Minibinder variants against a Parabacteroides RelE/ParE family toxin

Target, a type II toxin-antitoxin system toxin: MAKIIEWTPTAQHNIEQITFFYQPLSSLYTAKLIRLLKASIDLLETNPQLGFVEPLLESCQVCFRSLVVGYYKIVYWIDRDIIYIAHIFDCRQSPDKLKEIAN

Starting binder, 83 residues: QEESEESYEEAAEAAFRAAKQIIEKDEEQGGGDISEEEEDKLFVIASFLSQLDPNSPAFQSLFQELAKNPKVAALFLEFIAQQ

A model of the two together, with the target as the first chain:
């Protein structure tokens, strides 16, 4: 059965910041990124274990998973019938920034 | 440092099932008519492949399944070219 997708305010802000940065540089790139993010979320709805358990967040009480899409990670967790999208993280940044956000 | 082996196997199995469903549905419908949405999904699955150990059974199984679709191969090469 498909899961319900819930976007956290942080994840929604992440995508807004990414699109505002790239839209003036390349509208084609931005559109492709949005399409791939949508496809990834659709896959998660029916394949919630598609993302790896996030090794940088293994110590957290919440079991975060990550699905890589291009240069980004979709960081999420599963609670019963709901998948919570926690962050859209740029993997070109230091991994320490991910640890800081989740703690 | 090491990923959980169970998590890795779960993710690889999920990727394999998702790819197989899309490719088999296309083959049943005569082939070559994969929608843009399905192509995007296959591209995401192919990106997952790049994260696997190429010597692992999971990589070999997923690679063989994805290689059945030449559009996936072309998208993967296009992705690499943008690197």
């Amino acid at each position: 059965m498909a899961k319900i997708i819930e976007w956290t305010p942080t994840a929604q802000h992440n995508i807004e910041q990414i699109t505002f940065f790239y839209q003036p540089l390349s509208s084609l790139y931005t559109a492709k990124l949005i399409r791939l993010l949508k496809a990834s979320i659709d896959l998660l709805e029916t394949n919630p274990q598609l993302g790896f358990v996030e090794p940088l967040l293994e110590s957290c009480q919440v079991c975060f998973r990550s699905l890589v899409v291009g240069y980004y990670k979709i960081v999420y967790w599963i609670d019963r019938d709901i998948i919570y999208i926690a962050h859209i993280f740029d993997c070109r940044q230091s991994p320490d920034k991910l640890k800081e956000i989740a703690n | 440092q090491e990923e959980s082996e169970e998590s890795y196997e779960e993710a690889a199995e999920a990727a394999f099932r998702a790819a197989k469903q899309i490719i088999e549905k296309d083959e049943e419908q005569g082939g070559g008519d994969i929608s843009e949405e399905e192509e995007d999904k296959l591209f995401v699955i192919a990106s997952f492949l790049s994260q696997l150990d190429p010597n692992s059974p999971a990589f070999q199984s997923l690679f063989q399944e994805l290689a059945k679709n030449p559009k996936v191969a072309a998208l993967f090469l296009e992705f690499i070219a943008q690197q």

The site on the target includes a helix running through R35, L36, A39, S40 and L43, a loop carrying Q49, L50, F52 and V53, and a strand with L67 and V68. The binder's first helix lies along the loop. Its second helix offers E36 and D40 to target R35, and F43, V44, I45 and F48 to the nonpolar surface beyond.

All structures and outcomes here are computed predictions, and none is measured. Each variant is built on and compared with the reference, the best design up to that point.

S7N/F48Y ranks better than the starting design. In the second helix, F48 touched only target F52. Y48 also reaches L50, L67 and V68 and hydrogen bonds to the backbone of L50 and F52, so the ring suits the nonpolar surroundings while the hydroxyl finds polar partners. N7 keeps the serine's hydrogen bond to the target V53 backbone. Binder L52 gains contact with target F52, and binder E10 loses target Q49 and R65. The tyrosine is the likelier contributor, though it is not tested alone. This variant becomes the reference.

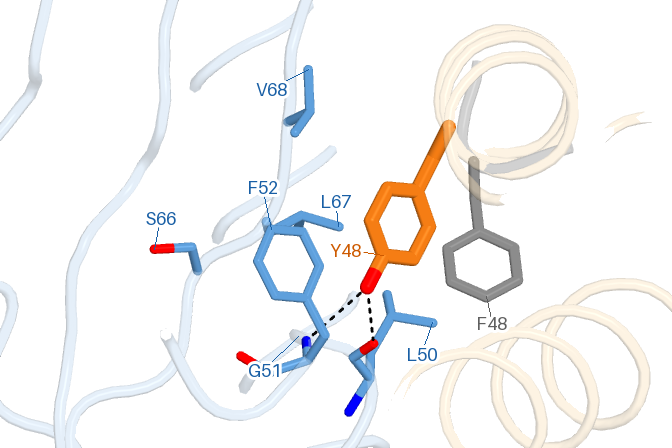
F48Y beside target L50, F52, L67 and V68, with the old side chain in gray, the new one in orange and target residues in blue. Here and below, any dashes link polar atoms that lie close in one sampled model; the description keeps to bonds found in a majority of the models.

A11V/E36R/D40E ranks far worse. The model cannot place this binder with confidence, so the explanation rests on the old contacts. E36 and D40 both formed salt bridges with target R35, and an arginine at 36 could repel it instead. Valine may also crowd the spot where the small A11 met target F52.

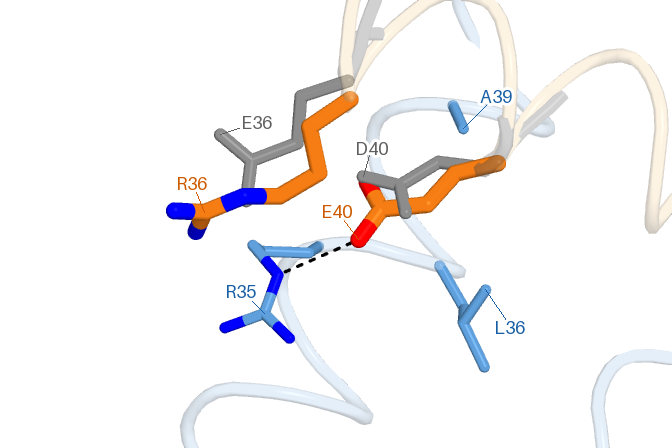
D40E and E36R with target R35, L36 and A39.

With A14V/Q51Y/V72L, predicted affinity is higher. V14, in the first helix, adds target Q49 to the alanine's contact with L50. Y51 keeps the glutamine's contact with target V68 and adds F52, which binder N7 now touches too. L72 makes no steady contact. Fuller cover of the loop's nonpolar side chains plausibly explains the gain, and all three changes are kept.

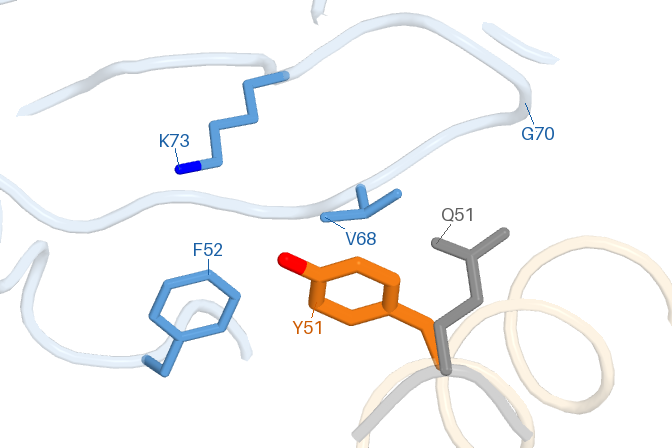
Q51Y with target F52, V68, G70 and K73.

Q1S/A58P/L77K also ranks better and is carried forward. These positions, at the N terminus and in the third and fourth helices, have no lasting contact with the target before or after. The contacts do not explain the result.

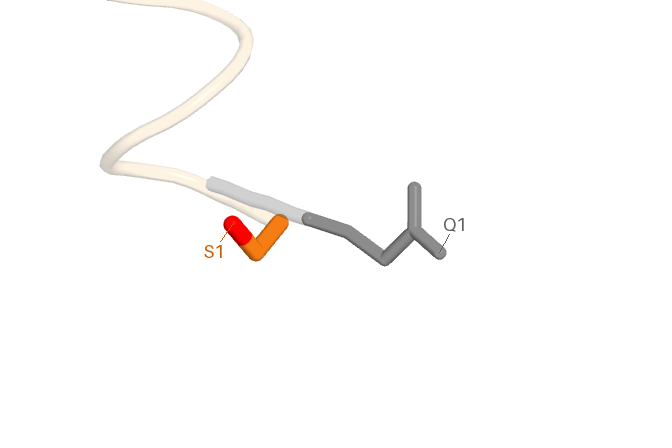
Q1S, with no target residue near enough to draw.

K41Y/Y51F leaves predicted affinity about the same. Y41 keeps the lysine's contacts with A39 and L43 on the target helix and adds a hydrogen bond to D42. F51 touches target F52 and V68 as the tyrosine did, while binder L52 loses F52. The hydroxyl at 51 looks dispensable, although the two changes could offset each other. The reference stays.

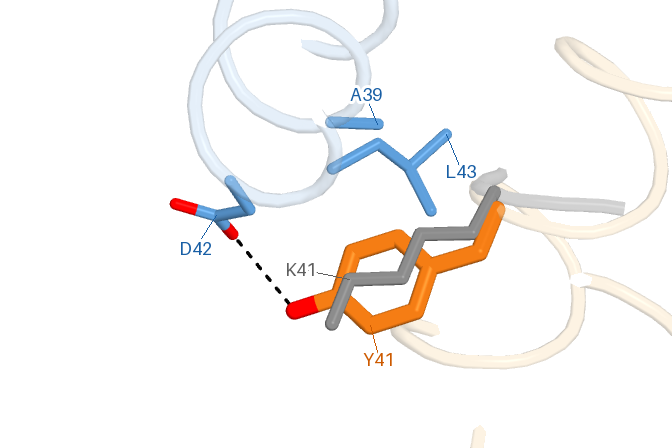
K41Y with target A39, D42 and L43.

N7D/A11P/V14K/E36I is expected to hurt greatly. The binder docks differently, with P11 against target Q12 and E16 instead of F52. D7 and K14 lose the loop contacts that N7 and V14 made, and I36 gains a contact with target R35. Proline tends to disrupt a helix, and the new charges fall on a face that met largely nonpolar residues, so either could dislodge the first helix.

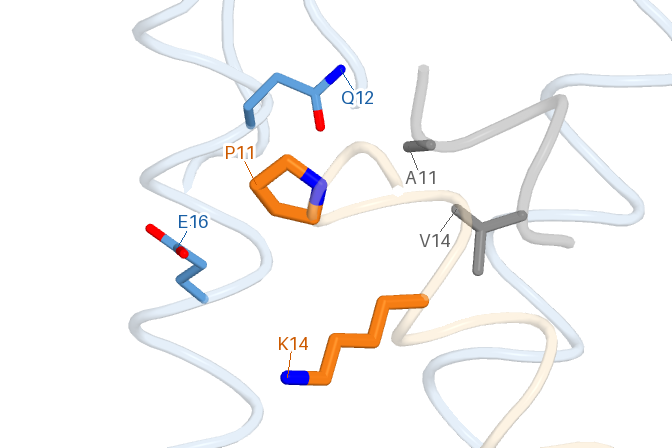
A11P and V14K with target Q12 and E16, the old binder laid onto the new pose.

N7V/Y8I/A15F/Y48W ranks far below the reference. V7 still touches target F52 but loses V53 and its backbone hydrogen bond, which a valine side chain cannot make. I8 and the unchanged A11 both lose F52, and F15 finds no steady partner. W48 retains the tyrosine's neighbors and adds target G51, but hydrogen bonds only to L50. The larger ring apparently cannot make up for a looser first helix.

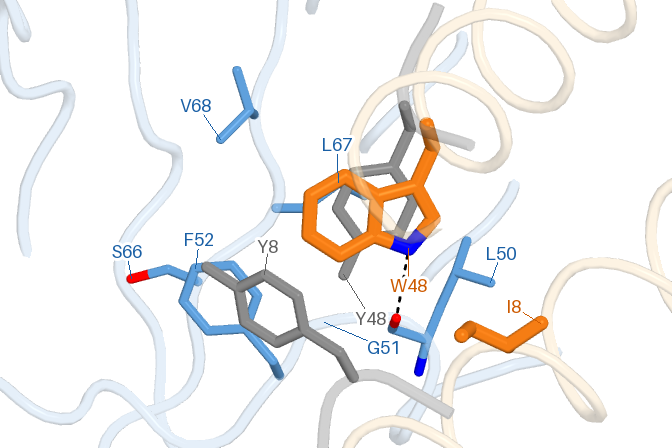
Y48W and Y8I with target L50, F52, L67 and V68.

Predicted affinity is much lower for D40Y/Y48N/Y51L. Y40 lies against target R35 and L36 but has no charge for the salt bridge. N48 hydrogen bonds to the target V68 backbone and loses L50 and F52, while L51 keeps F52 and loses V68. Binder N7 also loses its hydrogen bond to target V53. The smaller side chains at 48 and 51 seem unable to span loop and strand as the tyrosines did.

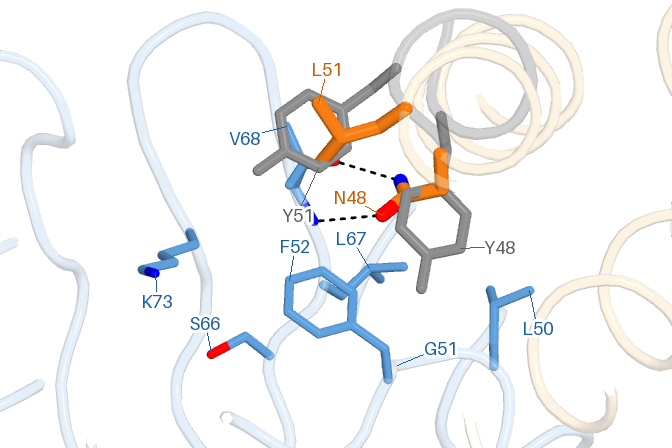
Y48N and Y51L with target L50, F52, L67 and V68.

V14L/A18N/D40Q/Y51M ranks much worse, and its predicted placement is unreliable. Glutamine removes the charge that D40 paired with target R35, and methionine replaces the ring that lay against F52 and V68. L14 and N18 add bulk near target L50 and L43, respectively. Any of these could contribute.

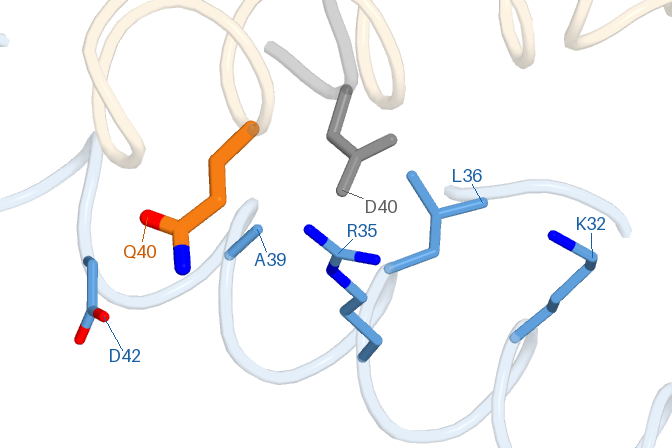
D40Q with target K32, R35, L36, A39 and D42.

Y8M/K41I/V44N is expected to hurt badly. No trustworthy docking emerges. In the reference, V44 sits against L36, S40 and L43 of the target helix, a mostly nonpolar spot where an amide would probably be costly to bury. The variant also replaces the ring that Y8 set against target F52 and the long lysine chain beside A39 and L43.

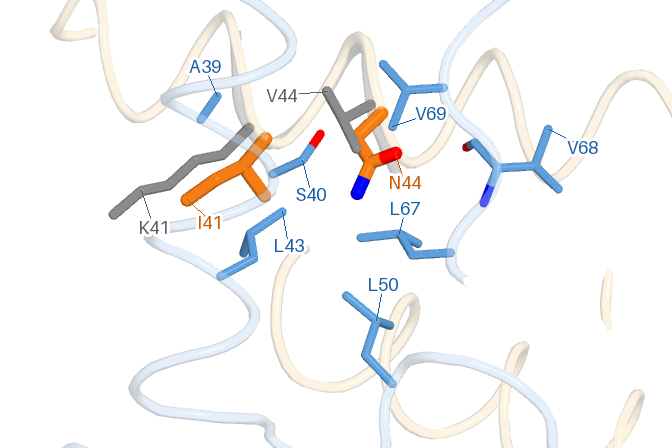
V44N and K41I with target A39, S40 and L43, the variant laid onto the earlier design's pose.

For Y8P/K41F/I45S/Y48F, predicted affinity falls steeply. The binder shifts on the target. F48, lacking the hydroxyl, loses the backbone hydrogen bonds and now lies among target S40, L43, L50 and L67, away from F52. S45 loses the isoleucine's contact with target L43, and F41 keeps L43 but not A39. P8 still touches target F52, but N7 lets go of V53. A new salt bridge from binder E9 to target K73 evidently does not compensate.

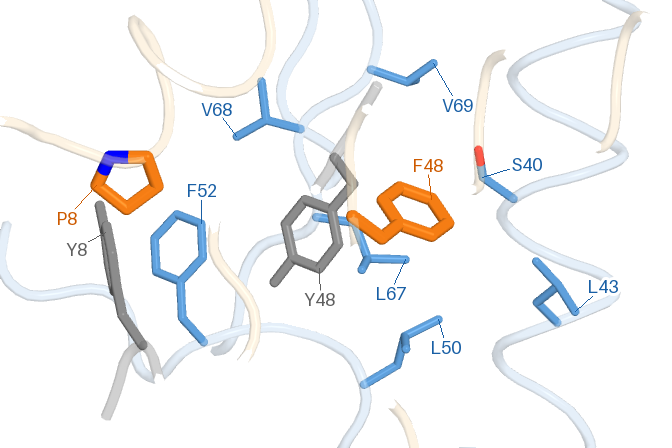
Y48F and Y8P with target S40, L43, L50, F52 and L67.

Y8V/V14Y/Y48V ranks far worse. V8 no longer reaches target F52, and V48 only grazes L50 and L67, without the tyrosine's hydrogen bonds. Y14 keeps the valine's partners and adds a hydrogen bond to target Q49. That seems a poor exchange for the aromatic cover lost around F52.

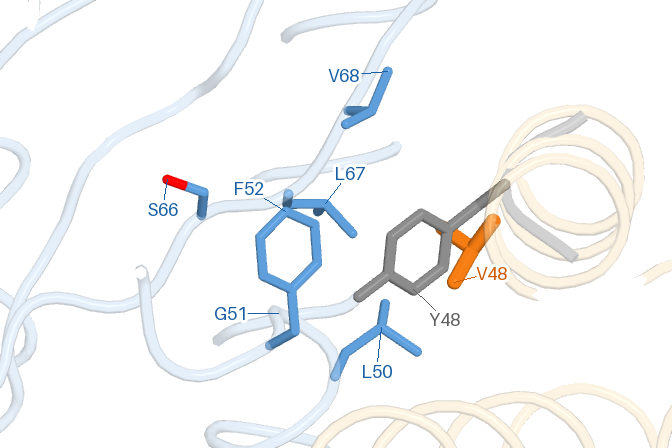
Y48V with target L50, F52, L67 and V68.

Y48K/Y51T lowers predicted affinity sharply. The binder's position becomes uncertain. Both rings lay against target F52 and V68. Lysine would bring a charge into this nonpolar patch, and threonine is probably too short to cover it.

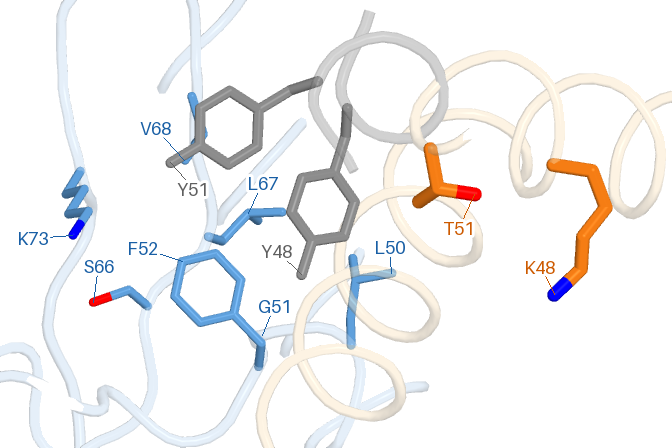
Y48K and Y51T with target L50, F52, L67 and V68, the variant laid onto the earlier design's pose.

D26G/S61R/F63L/Q83N is expected to help, and it becomes the reference. The changes lie in the first and third helices and at the C terminus, and neither old nor new residues steadily touch the target. An effect on the binder's own fold is possible, but the contacts give no explanation.

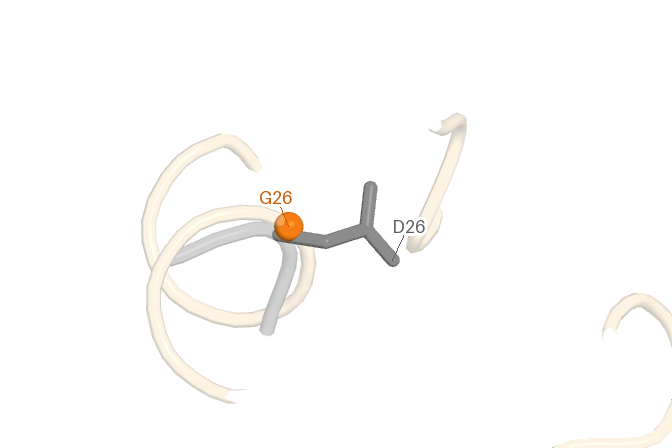
D26G, with no target residue within drawing range.

N7S/E36M/Y48S/Y51F ranks much worse. S7 preserves the asparagine's contacts. M36 touches target R35 without the salt bridge, S48 only brushes L50, L67 and V68, and F51 keeps F52 but loses V68. Binder A11 and L52 also lose target F52, while S1 and S4 gain hydrogen bonds to target E58. Serine at 7 and phenylalanine at 51 both appeared earlier without such a drop, which points toward the lost ring at 48 or the lost charge at 36.

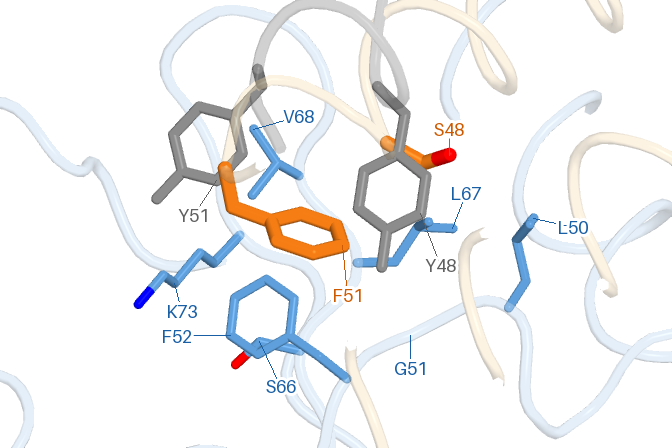
Y48S and Y51F with target L50, F52, L67 and V68.

E6K/G32A/E38D makes no appreciable difference to predicted affinity and is not kept. None of these positions, in the first two helices and the loop between them, holds a contact with the target. That fits the tolerance of even a charge reversal at 6.

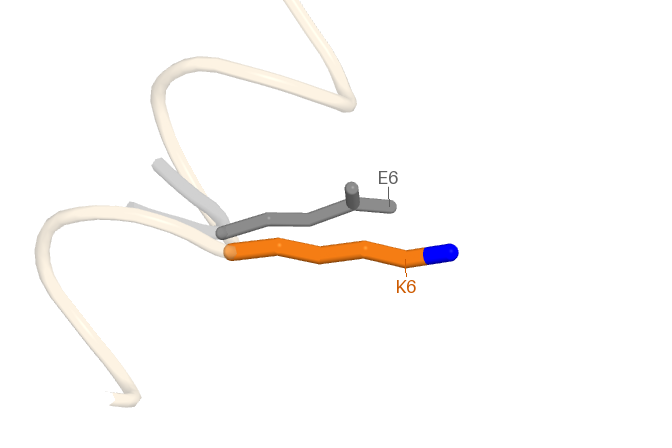
E6K, with no target residue close enough to show.

With Y8V/I45W, predicted affinity is far lower. The model finds no dependable arrangement for the pair. Valine at 8 failed to reach target F52 in an earlier variant, and tryptophan may be too large for the space where I45 met target L43. The two effects cannot be separated here.

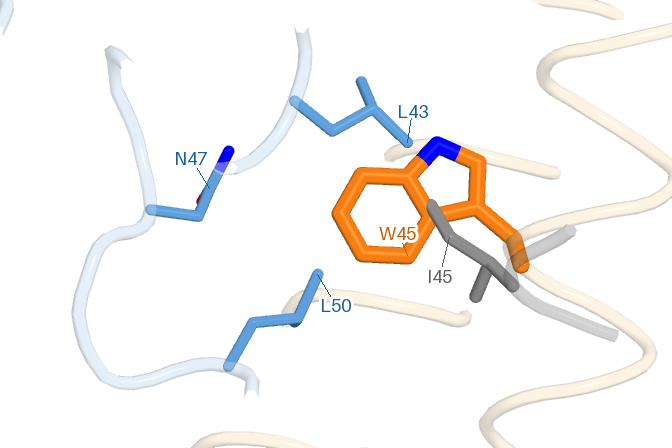
I45W with target L43, N47 and L50.

E28A/D33N ranks level with the reference, which stays. It removes negative charges from the first helix and the following loop, at positions with no steady target contact either way.

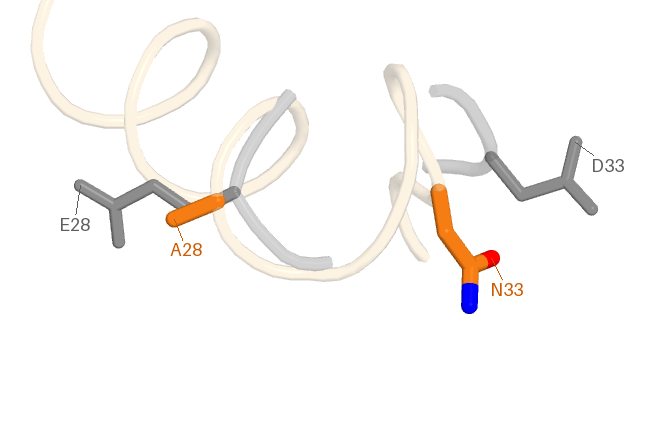
E28A and D33N, with no target residue near enough to draw.

The best design overall combines S7N/F48Y, A14V/Q51Y/V72L, Q1S/A58P/L77K and D26G/S61R/F63L/Q83N. It ranks far better than the start, and its interface is predicted with confidence.

Final binder: SEESEENYEEAAEVAFRAAKQIIEKGEEQGGGDISEEEEDKLFVIASYLSYLDPNSPPFQRLLQELAKNPKLAALFKEFIAQN

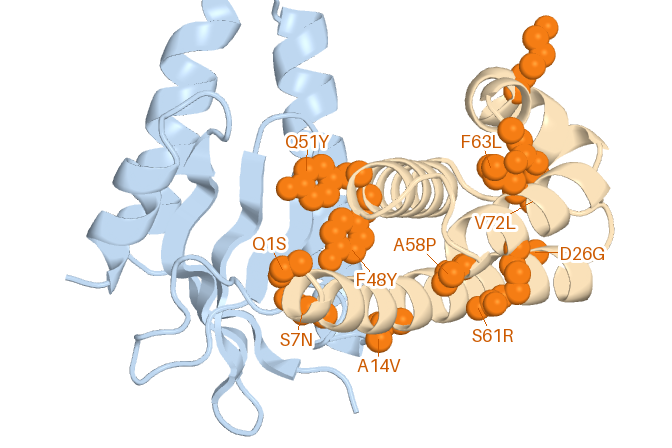
The final complex, with the target in pale blue, the binder in pale orange and side chains that differ from the start as orange spheres.

The predictions favor a binder that surrounds target F52 and engages the backbone of its loop. Tyrosine at binder position 48 is central, covering target L50, F52, L67 and V68 while hydrogen bonding to the loop. Around it, the favored residues are an aromatic ring at 51, leucine at 52, tyrosine at 8, alanine at 11, valine at 14, and asparagine or serine at 7 to bond with the target V53 backbone. Along the target helix, the predictions favor nonpolar F43, V44 and I45 against L36 and L43, lysine or tyrosine at 41, and acidic residues at 36 and 40 facing R35.

The changes to avoid, by the same predictions, are replacing Y8 or Y48, putting small or charged side chains on the nonpolar patch, placing proline in the first helix's binding face, and giving up the acids opposite target R35. Each came with other changes, so these are patterns across variants and the cost of any single change remains uncertain.